A Nanobody Interface on a Bacterial DUF4065 Protein

The target is a bacterial DUF4065 domain-containing protein, and the sequence used may represent just one domain of it. The binding site is largely helical, bordered by strands and loops, and mixes charged, polar and hydrophobic side chains. The binder is a 114-residue nanobody. All structures and binding outcomes described here come from computational prediction rather than measurement.

Target sequence: MFTFNIDKLIHSVIFFVNQTAPDRLGKVKLMKLLYYSDFWHMRDYGRPIIGDTYCKLENGPVPFFTLNLISEAETCVNDQPDEEDLADTNTYVQKLKEAIGISLENYYGKKKLKFNPRIEFDSKIFSKSDLTIMKKVADEFYHDNGKEISEKTHKERGWELSELFGSIDYRYALDPDSIDYFNYWEKTLESFRTLLISSKTKESFA

Starting nanobody: QVQLVESGGGLVQVGGSLRLSCVVSGSDFMMYTVGWYRQAPGKRREMVADILVFGRTKYAGSVKGRFTISRDNAKKTSYLQMNNVKPEDTGVYYCRLRDDDQYWGQGTQVTVSS

Folding the sequences together gives this model.
């Protein structure tokens, strides 16, 4: 449906690192900020920003490709990889690591994952509407920790209506009237398919 | 709040098999890379196997072809199937999750007897 944009992902992370309350940005909060960015932009402008695929988990929606990329990058940082592991690294993982340092840092006696930009935010890759939505998301959730923002996502229509461990359809971000239009078109197409099948059956008997 | 409990360790003969389990509570298990590590007496803790969020696996060279990591997201459990065990596989086996607060289990002892 939509194409994942690695450059927009990278610079969205850099944006949110610079635009959330100090010590509030970890892996969980980042996942939810990306969700709100893509779904609020879909709601307001009819397309996502990054275009990730979102999965329903117990504690809210998570971006499928971003989660996998961060997981790969974390493994490389925390393990002592050999040359074979480095050679098997996805190009997107390499791109992410070159742009954003990922480290485990001590925070009040516990280790916490931290994202450290290695490059400057590049606003030119985003449209004006992308930047507007990203700013709204950052401001809305500035003070939330991962638990607080996760609980807020439980009220999201797409999360509520999706199957656990399934993908969340971007169309759930849209106005219900827009969904009715899509349902009408699909119903019309299904009726057309039925007429084609019936026509072929009559032709066969003729 | 996140808790990891390993089980399935014990005494096993050289060439034998053993299955370790790691049960996780208090988290969204599916969000984690799950790793198994081991530590022999007097040695550093070393990676044995990882299973990433969507199923990609990685193995230490010393266990490739003999060990298999898997996960069951519904049971919030990771398994380490150890086949054709060797004396050098003796050690305490730990599971690990990646999150904002990194957690390790308490470990389960595996002893390979000749």
């Amino acid at each position: 449906m939509f194409t994942f944009n690695i450059d927009k992902l990278i610079h969205s992370v850099i944006f949110f690192v610079n635009q959330t309350a100090p010590d509030r940005l970890g892996k969980v909060k980042l996942m939810k900020l990306l969700y709100y960015s893509d779904f609020w932009h879909m709601r307001d402008y009819g397309r996502p920003i990054i275009g990730d695929t979102y999965c329903k988990l117990e504690n809210g929606p998570v971006p499928f490709f971003t989660l996998n990329l961060i997981s790969e990058a974390e493994t490389c940082v925390n393990d002592q990889p050999d040359e074979e592991d480095l050679a098997d690294t996805n190009t997107y993982v390499q791109k992410l690591k070159e742009a954003i340092g990922i480290s485990l840092e001590n925070y009040y006696g516990k280790k916490k994952l931290k994202f450290n930009p290695r490059i400057e935010f590049d606003s030119k890759i985003f449209s004006k509407s992308d930047l507007t939505i990203m700013k709204k998301v950052a401001d809305e959730f500035y003070h939330d920790n991962g638990k607080e923002i996760s609980e807020k996502t439980h009220k999201e229509r797409g999360w509520e209506l999706s199957e656990l461990f399934g993908s969340i359809d971007y169309r759930y971000a849209l106005d219900p009237d827009s969904i009715d239009y899509f349902n009408y078109w699909e119903k019309t197409l299904e009726s057309f398919r039925t007429l084609l099948i019936s026509s072929k059956t009559k032709e066969s008997f003729a | 709040q996140v808790q990891l409990v390993e089980s399935g360790g014990g005494l096993v003969q050289v060439g034998g098999s053993l299955r370790l389990s790691c049960v996780v509570s208090g988290s969204d298990f599916m969000m984690y890379t799950v790793g198994w590590y081991r530590q022999a007496p007097g040695k550093r803790r070393e990676m044995v196997a990882d299973i990433l969020v969507f199923g990609r696996t990685k193995y230490a060279g010393s266990v490739k072809g003999r060990f298999t990591i898997s996960r069951d997201n519904a049971k919030k459990t990771s398994y380490l199937q150890m086949n054709n065990v060797k004396p050098e596989d003796t050690g305490v086996y730990y599971c690990r999750l990646r999150d904002d607060d990194q957690y390790w289990g308490q470990g389960t002892q595996v002893t390979v007897s000749s």

Numbering is sequential along each chain, with no antibody scheme applied. Initially, CDR1 lies against target Lys27, Val28 and the stretch from Leu57 to Val62. CDR2 follows the helix bearing Leu67, Asn68, Ser71 and Glu72, while CDR3 reaches Lys27, Glu74 and the strand around Lys111. Each mutant is built on, and compared with, the working design, meaning the best-ranked sequence so far. Edits always refer to the nanobody.

The first mutant, Asp99Glu with Asp101Glu in CDR3, ranks better and becomes the working design. Asp101 only rested against target Lys110, whereas the longer glutamate also forms a salt bridge with it. Position 99 has no steady contact in either form, and binder Asp100 gains a backbone hydrogen bond with target Leu113. Extra reach towards the lysine is a plausible explanation, although the edits are not separated.

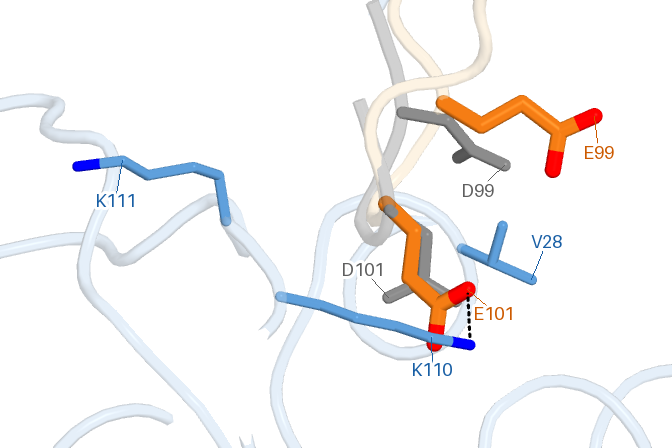
Asp99Glu and Asp101Glu near target Val28, Lys110 and Lys111, with old side chains in gray, new ones in orange and target residues in blue. Throughout, dashed lines are the polar contacts of just the one model drawn; a bond that most other predictions lack is treated as absent in the text.

Leu52His in CDR2 with Asp100Trp in CDR3 ranks far worse and is discarded. Leu52 lay against target Ser71, Glu72 and Thr75, while Asp100 hydrogen-bonded to the backbone of target Lys27, Val28 and Leu113. The mutant cannot be placed with confidence, so its contacts are unknown. Exchanging a small acceptor of backbone hydrogen bonds for a bulky indole is a likely cost, but the histidine may contribute.

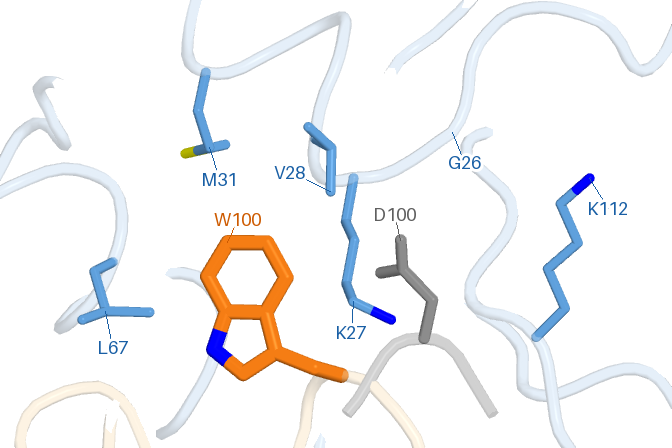
Asp100Trp with target Gly26, Lys27, Val28 and Lys112.

With Tyr32Asn in CDR1 and Phe54Ser in CDR2, predicted binding is improved, and both edits are kept. Tyr32 only grazed target Lys27 and Val28, but asparagine hydrogen-bonds to Lys27. Phe54 leaned on target Asn68, which Ser54 now engages through a backbone hydrogen bond. The pose shifts, bringing binder residues 99 and 100 against target Val28. Smaller polar residues appear to suit these polar partners better than rings.

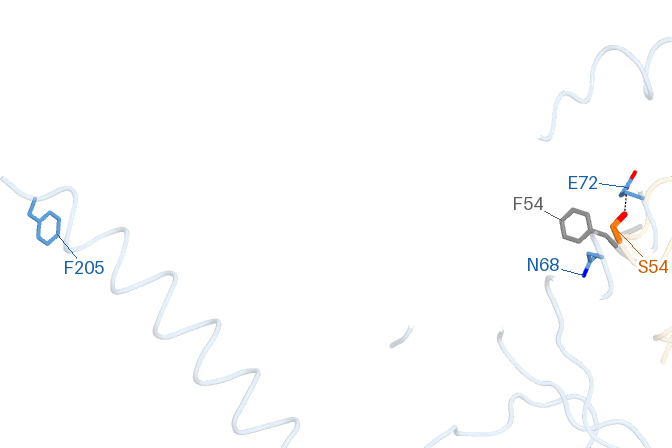
Phe54Ser with target Asn68, Glu72 and Phe205.

Asp28Glu in CDR1 with Arg56Pro in CDR2 gives a predicted loss, leaving the working design as it was. Asp28 touched target Leu57 and hydrogen-bonded to the backbone of Glu58 and Asn59, whereas glutamate engages only Asn59. Proline gives up the salt bridges from Arg56 to target Glu72 and Asp85 and makes no lasting contact. Either change could account for the loss.

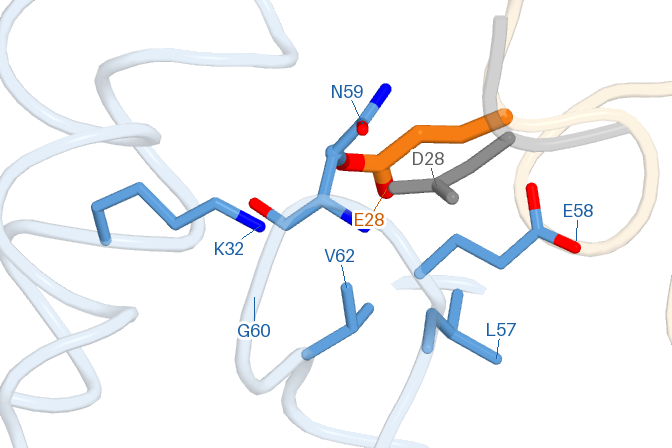
Asp28Glu with target Leu57, Glu58, Asn59 and Gly60.

The mutant combining Ser27His in CDR1 with Val53Arg in CDR2 is predicted to bind more weakly and is set aside. Binder position 27 stays peripheral, brushing target Glu58 instead of Asn59. Arg53 keeps valine's contact with target Leu67 and hydrogen-bonds to Asn68, but loses Ser71. Hydrogen bonds from binder Thr33 to Ser71 and from Ser54 to Asn68 also vanish, suggesting that the long side chain disturbs its neighbours.

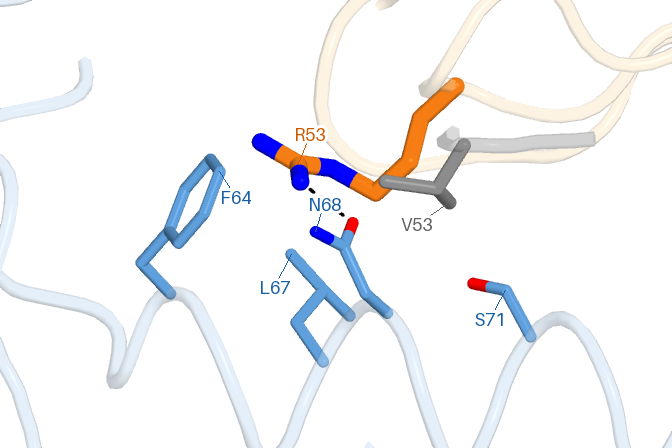
Val53Arg with target Phe64, Leu67, Asn68 and Ser71.

Met30Ala in CDR1 with Arg98Lys in CDR3 is expected to help, and the pair is carried forward. Met30 touched target Leu57 and Phe165, and alanine here retains only Phe165, which binder Asn73 now also reaches. Lys98 preserves the backbone hydrogen bond to target Lys27 but drops arginine's contacts with Glu74 and Leu104. These mostly reduced contacts do not explain the gain.

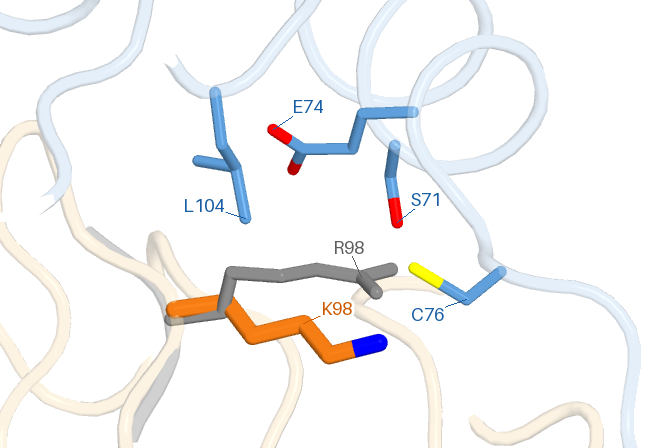
Arg98Lys with target Ser71, Glu74, Cys76 and Leu104.

Val53Thr in CDR2 with Gln102Leu in CDR3 yields a predicted gain and becomes the working design. Threonine, close to valine in shape, stays against target Leu67 and Ser71 while adding a hydrogen bond to Asn68 and a backbone one to Ser71. Leu102 keeps glutamine's contact with target Leu104, now a hydrophobic pairing, but releases Lys111. Binder Lys98 engages target Glu74, while binder Glu101 loses its salt bridge to Lys110. Threonine's methyl and hydroxyl seem well matched to this partly polar helix face, though the leucine may share the credit.

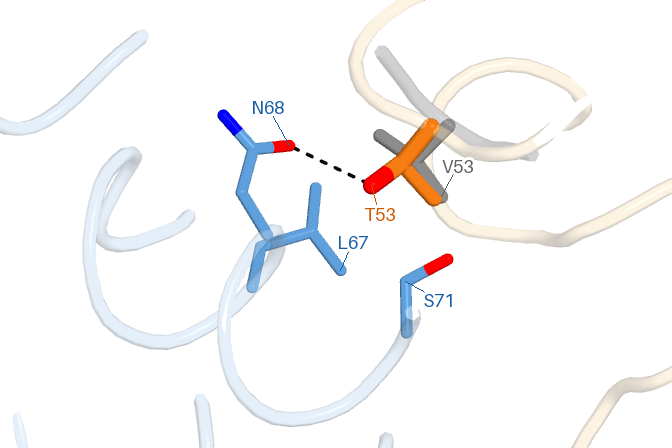
Val53Thr with target Leu67, Asn68 and Ser71.

For Asp28Thr with Thr53Met, predicted binding is greatly reduced, and neither edit is retained. Thr28 merely touches target Asn59, without aspartate's hydrogen bonds to the loop backbone. Met53 spreads over target Phe64, Leu67 and Asn68 but loses threonine's hydrogen bonds, and binder Met31 and Asn32 both let go of target Lys27. Added hydrophobic contact apparently cannot replace these polar links.

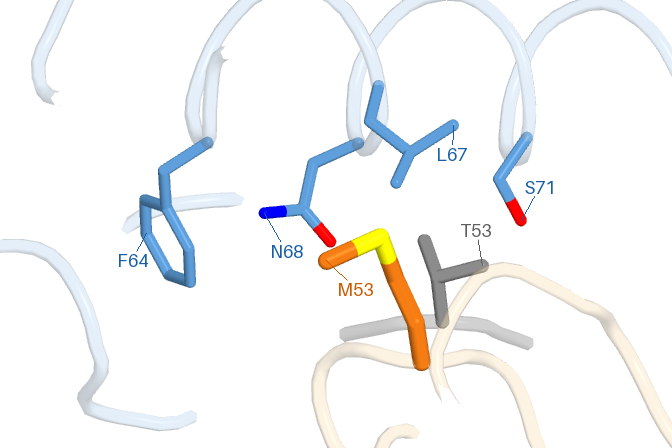
Thr53Met with target Phe64, Leu67, Asn68 and Ser71.

Ser27Arg with Glu99Phe ranks far worse and is dropped. Arginine, like serine, scarcely reaches target Asn59. Phe99 keeps glutamate's contact with target Val28 and also presses on Lys27, which loses its contacts with binder Met31, Asn32 and Lys98. The ring may crowd a lysine on which both CDR1 and CDR3 rely, although a cost from the arginine cannot be excluded.

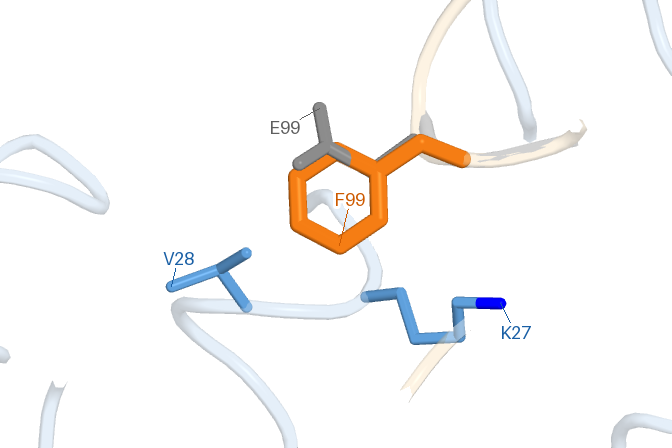
Glu99Phe with target Lys27 and Val28.

The CDR2 edits Leu52Val and Ser54Gly are together expected to hurt, so the working design stands. Val52 still touches target Thr75 but trades Glu72 for Ser71. Gly54 preserves the backbone hydrogen bond to target Asn68 without serine's packing there, and binder Thr53 loses its own hydrogen bond to Asn68. Trimming both side chains probably loosens the fit along the helix.

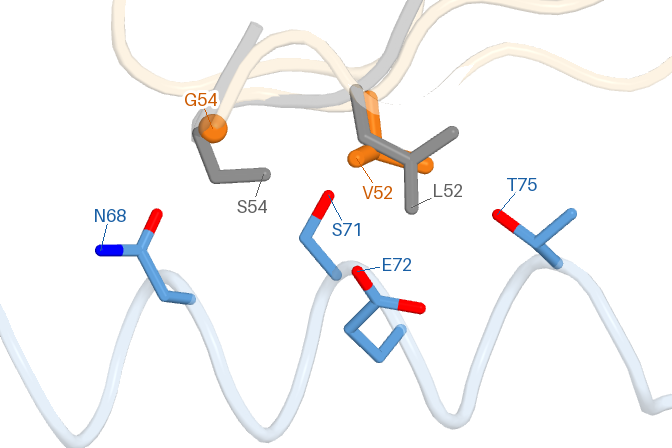
Leu52Val and Ser54Gly with target Asn68, Ser71, Glu72 and Thr75.

Ser27Tyr in CDR1 with Tyr59Gln in CDR2 ranks worse and is not kept. Tyr27 settles against target Glu58 and Asn59, more contact than serine made, while position 59 of the binder loses a marginal contact with target Asp82. Further away, binder Lys98 loses its hydrogen bond to the backbone of target Glu74, and Glu99 leaves Val28. The local contacts offer no clear reason for the decline.

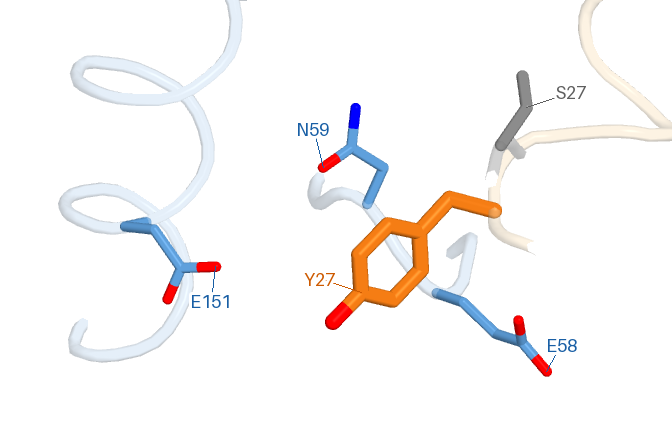
Ser27Tyr with target Glu58, Asn59 and Glu151.

Lys98Arg with Glu99Asp restores two starting residues and leaves predicted binding essentially unchanged, so the working design is retained. Arg98 forms salt bridges with target Glu74 and Asp79 in place of lysine's hydrogen bond to the Glu74 backbone. The shorter Asp99 only skims target Val28, and binder Asn32 loses its bond to Lys27. Gains and losses may cancel, or both positions may simply tolerate conservative exchanges.

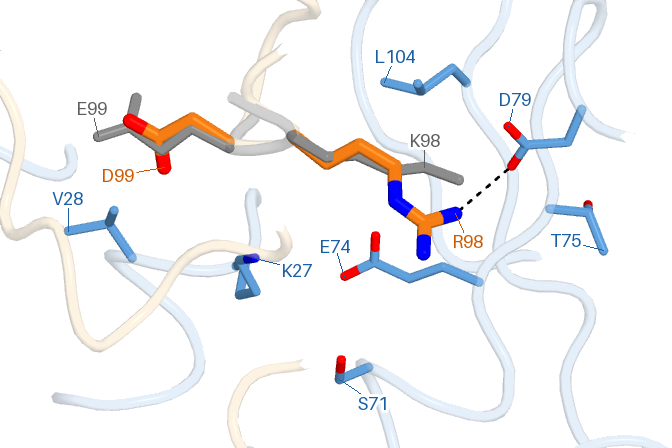
Lys98Arg and Glu99Asp with target Lys27, Val28, Glu74 and Asp79.

Asp50Ala in CDR2 with Leu102His in CDR3 ranks about the same and is not adopted. Alanine removes a negative charge near target Asp79 and lightly touches Thr75 and Val77, while histidine meets target Leu104 as leucine did. Binder Lys58 gains a salt bridge to target Glu72, but binder Lys64 and Lys98 part from Glu84 and Glu74, respectively. Relieving the apparent repulsion brings no net benefit in this combination.

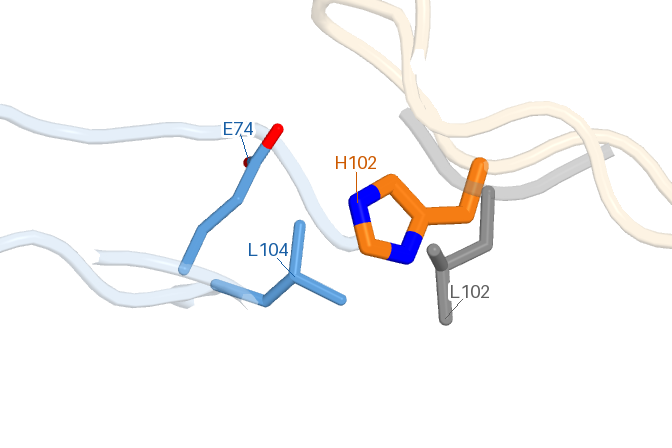
Leu102His with target Glu74 and Leu104.

With Thr53Val and Ser54Tyr, the nanobody is predicted to bind more weakly, and the edits are rejected. Valine stays on target Leu67 and Ser71 and reaches Phe205, while tyrosine lies against target Phe64 and Asn68. Neither makes the hydrogen bonds that Thr53 and Ser54 made to the helix. This resembles the starting valine and phenylalanine and supports a preference for small polar residues here.

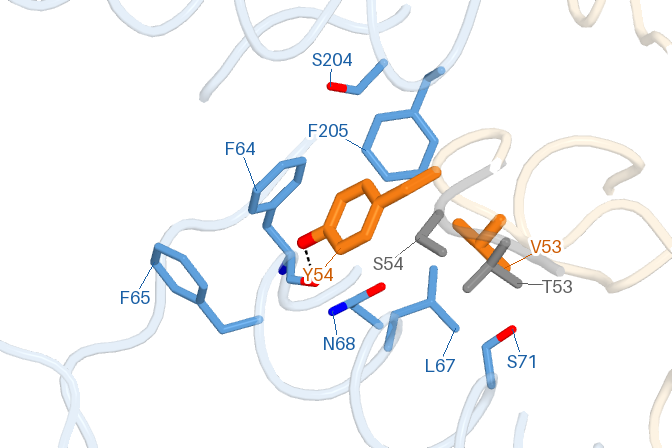
Thr53Val and Ser54Tyr with target Phe64, Leu67, Asn68, Ser71 and Phe205.

Leu52Ile with Arg56Pro produces a predicted loss and is discarded. Isoleucine touches target Ser71 instead of Glu72 and Thr75. Proline again abandons the salt bridges to target Glu72 and Asp85, and binder Thr33 again loses its hydrogen bond to Ser71. The repeated pattern points to the value of Arg56, though proline's backbone constraint and the accompanying edits could also matter.

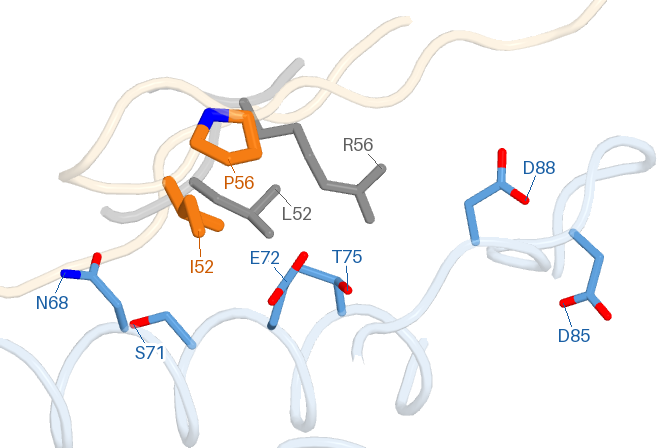
Leu52Ile and Arg56Pro with target Ser71, Glu72, Thr75 and Asp85.

The best design overall is therefore the one reached with Val53Thr and Gln102Leu, which also carries Met30Ala, Tyr32Asn, Phe54Ser, Arg98Lys, Asp99Glu and Asp101Glu. It ranks far better than the start, and its interface is predicted with confidence.

Final nanobody: QVQLVESGGGLVQVGGSLRLSCVVSGSDFAMNTVGWYRQAPGKRREMVADILTSGRTKYAGSVKGRFTISRDNAKKTSYLQMNNVKPEDTGVYYCRLKEDELYWGQGTQVTVSS

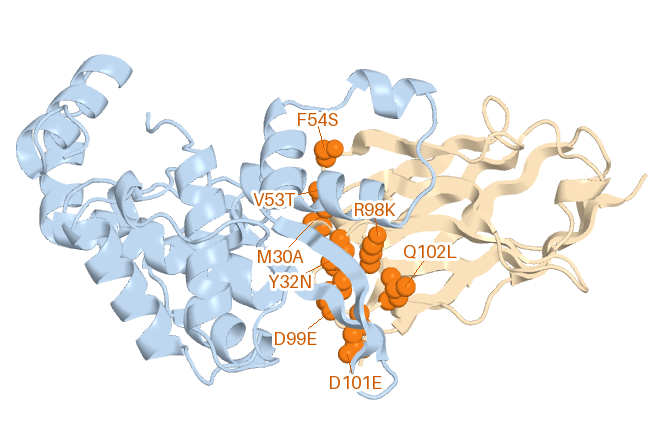
The whole final complex, with the target in pale blue, the nanobody in pale orange and side chains that differ from the start as orange spheres.

Because edits came in pairs, the preferences at individual positions remain inferences. The predictions favor a binder that surrounds target Lys27 with Met31, Asn32, Lys98 and Asp100, the methionine also covering the hydrophobic Val28, Leu57, Val62 and Leu67. They favor short carboxylates at binder positions 28 and 100, where these can accept hydrogen bonds from the target backbone. Along the helix, they favor the small hydroxyl-bearing Thr33, Thr53 and Ser54 facing target Asn68 and Ser71, Leu52 against Glu72 and Thr75, and a positive Arg56 between Glu72 and Asp85. Binder positions 98 and 102 appear more forgiving, accepting lysine or arginine and leucine or histidine, respectively. The changes to avoid, on these predictions, are aromatic bulk at 99 or 100, long or aromatic side chains at 53 and 54, proline at 56 and larger residues at binder position 27, since added contact is seldom expected to repay the loss of the hydrogen bonds around target Lys27, Asn68 and Ser71.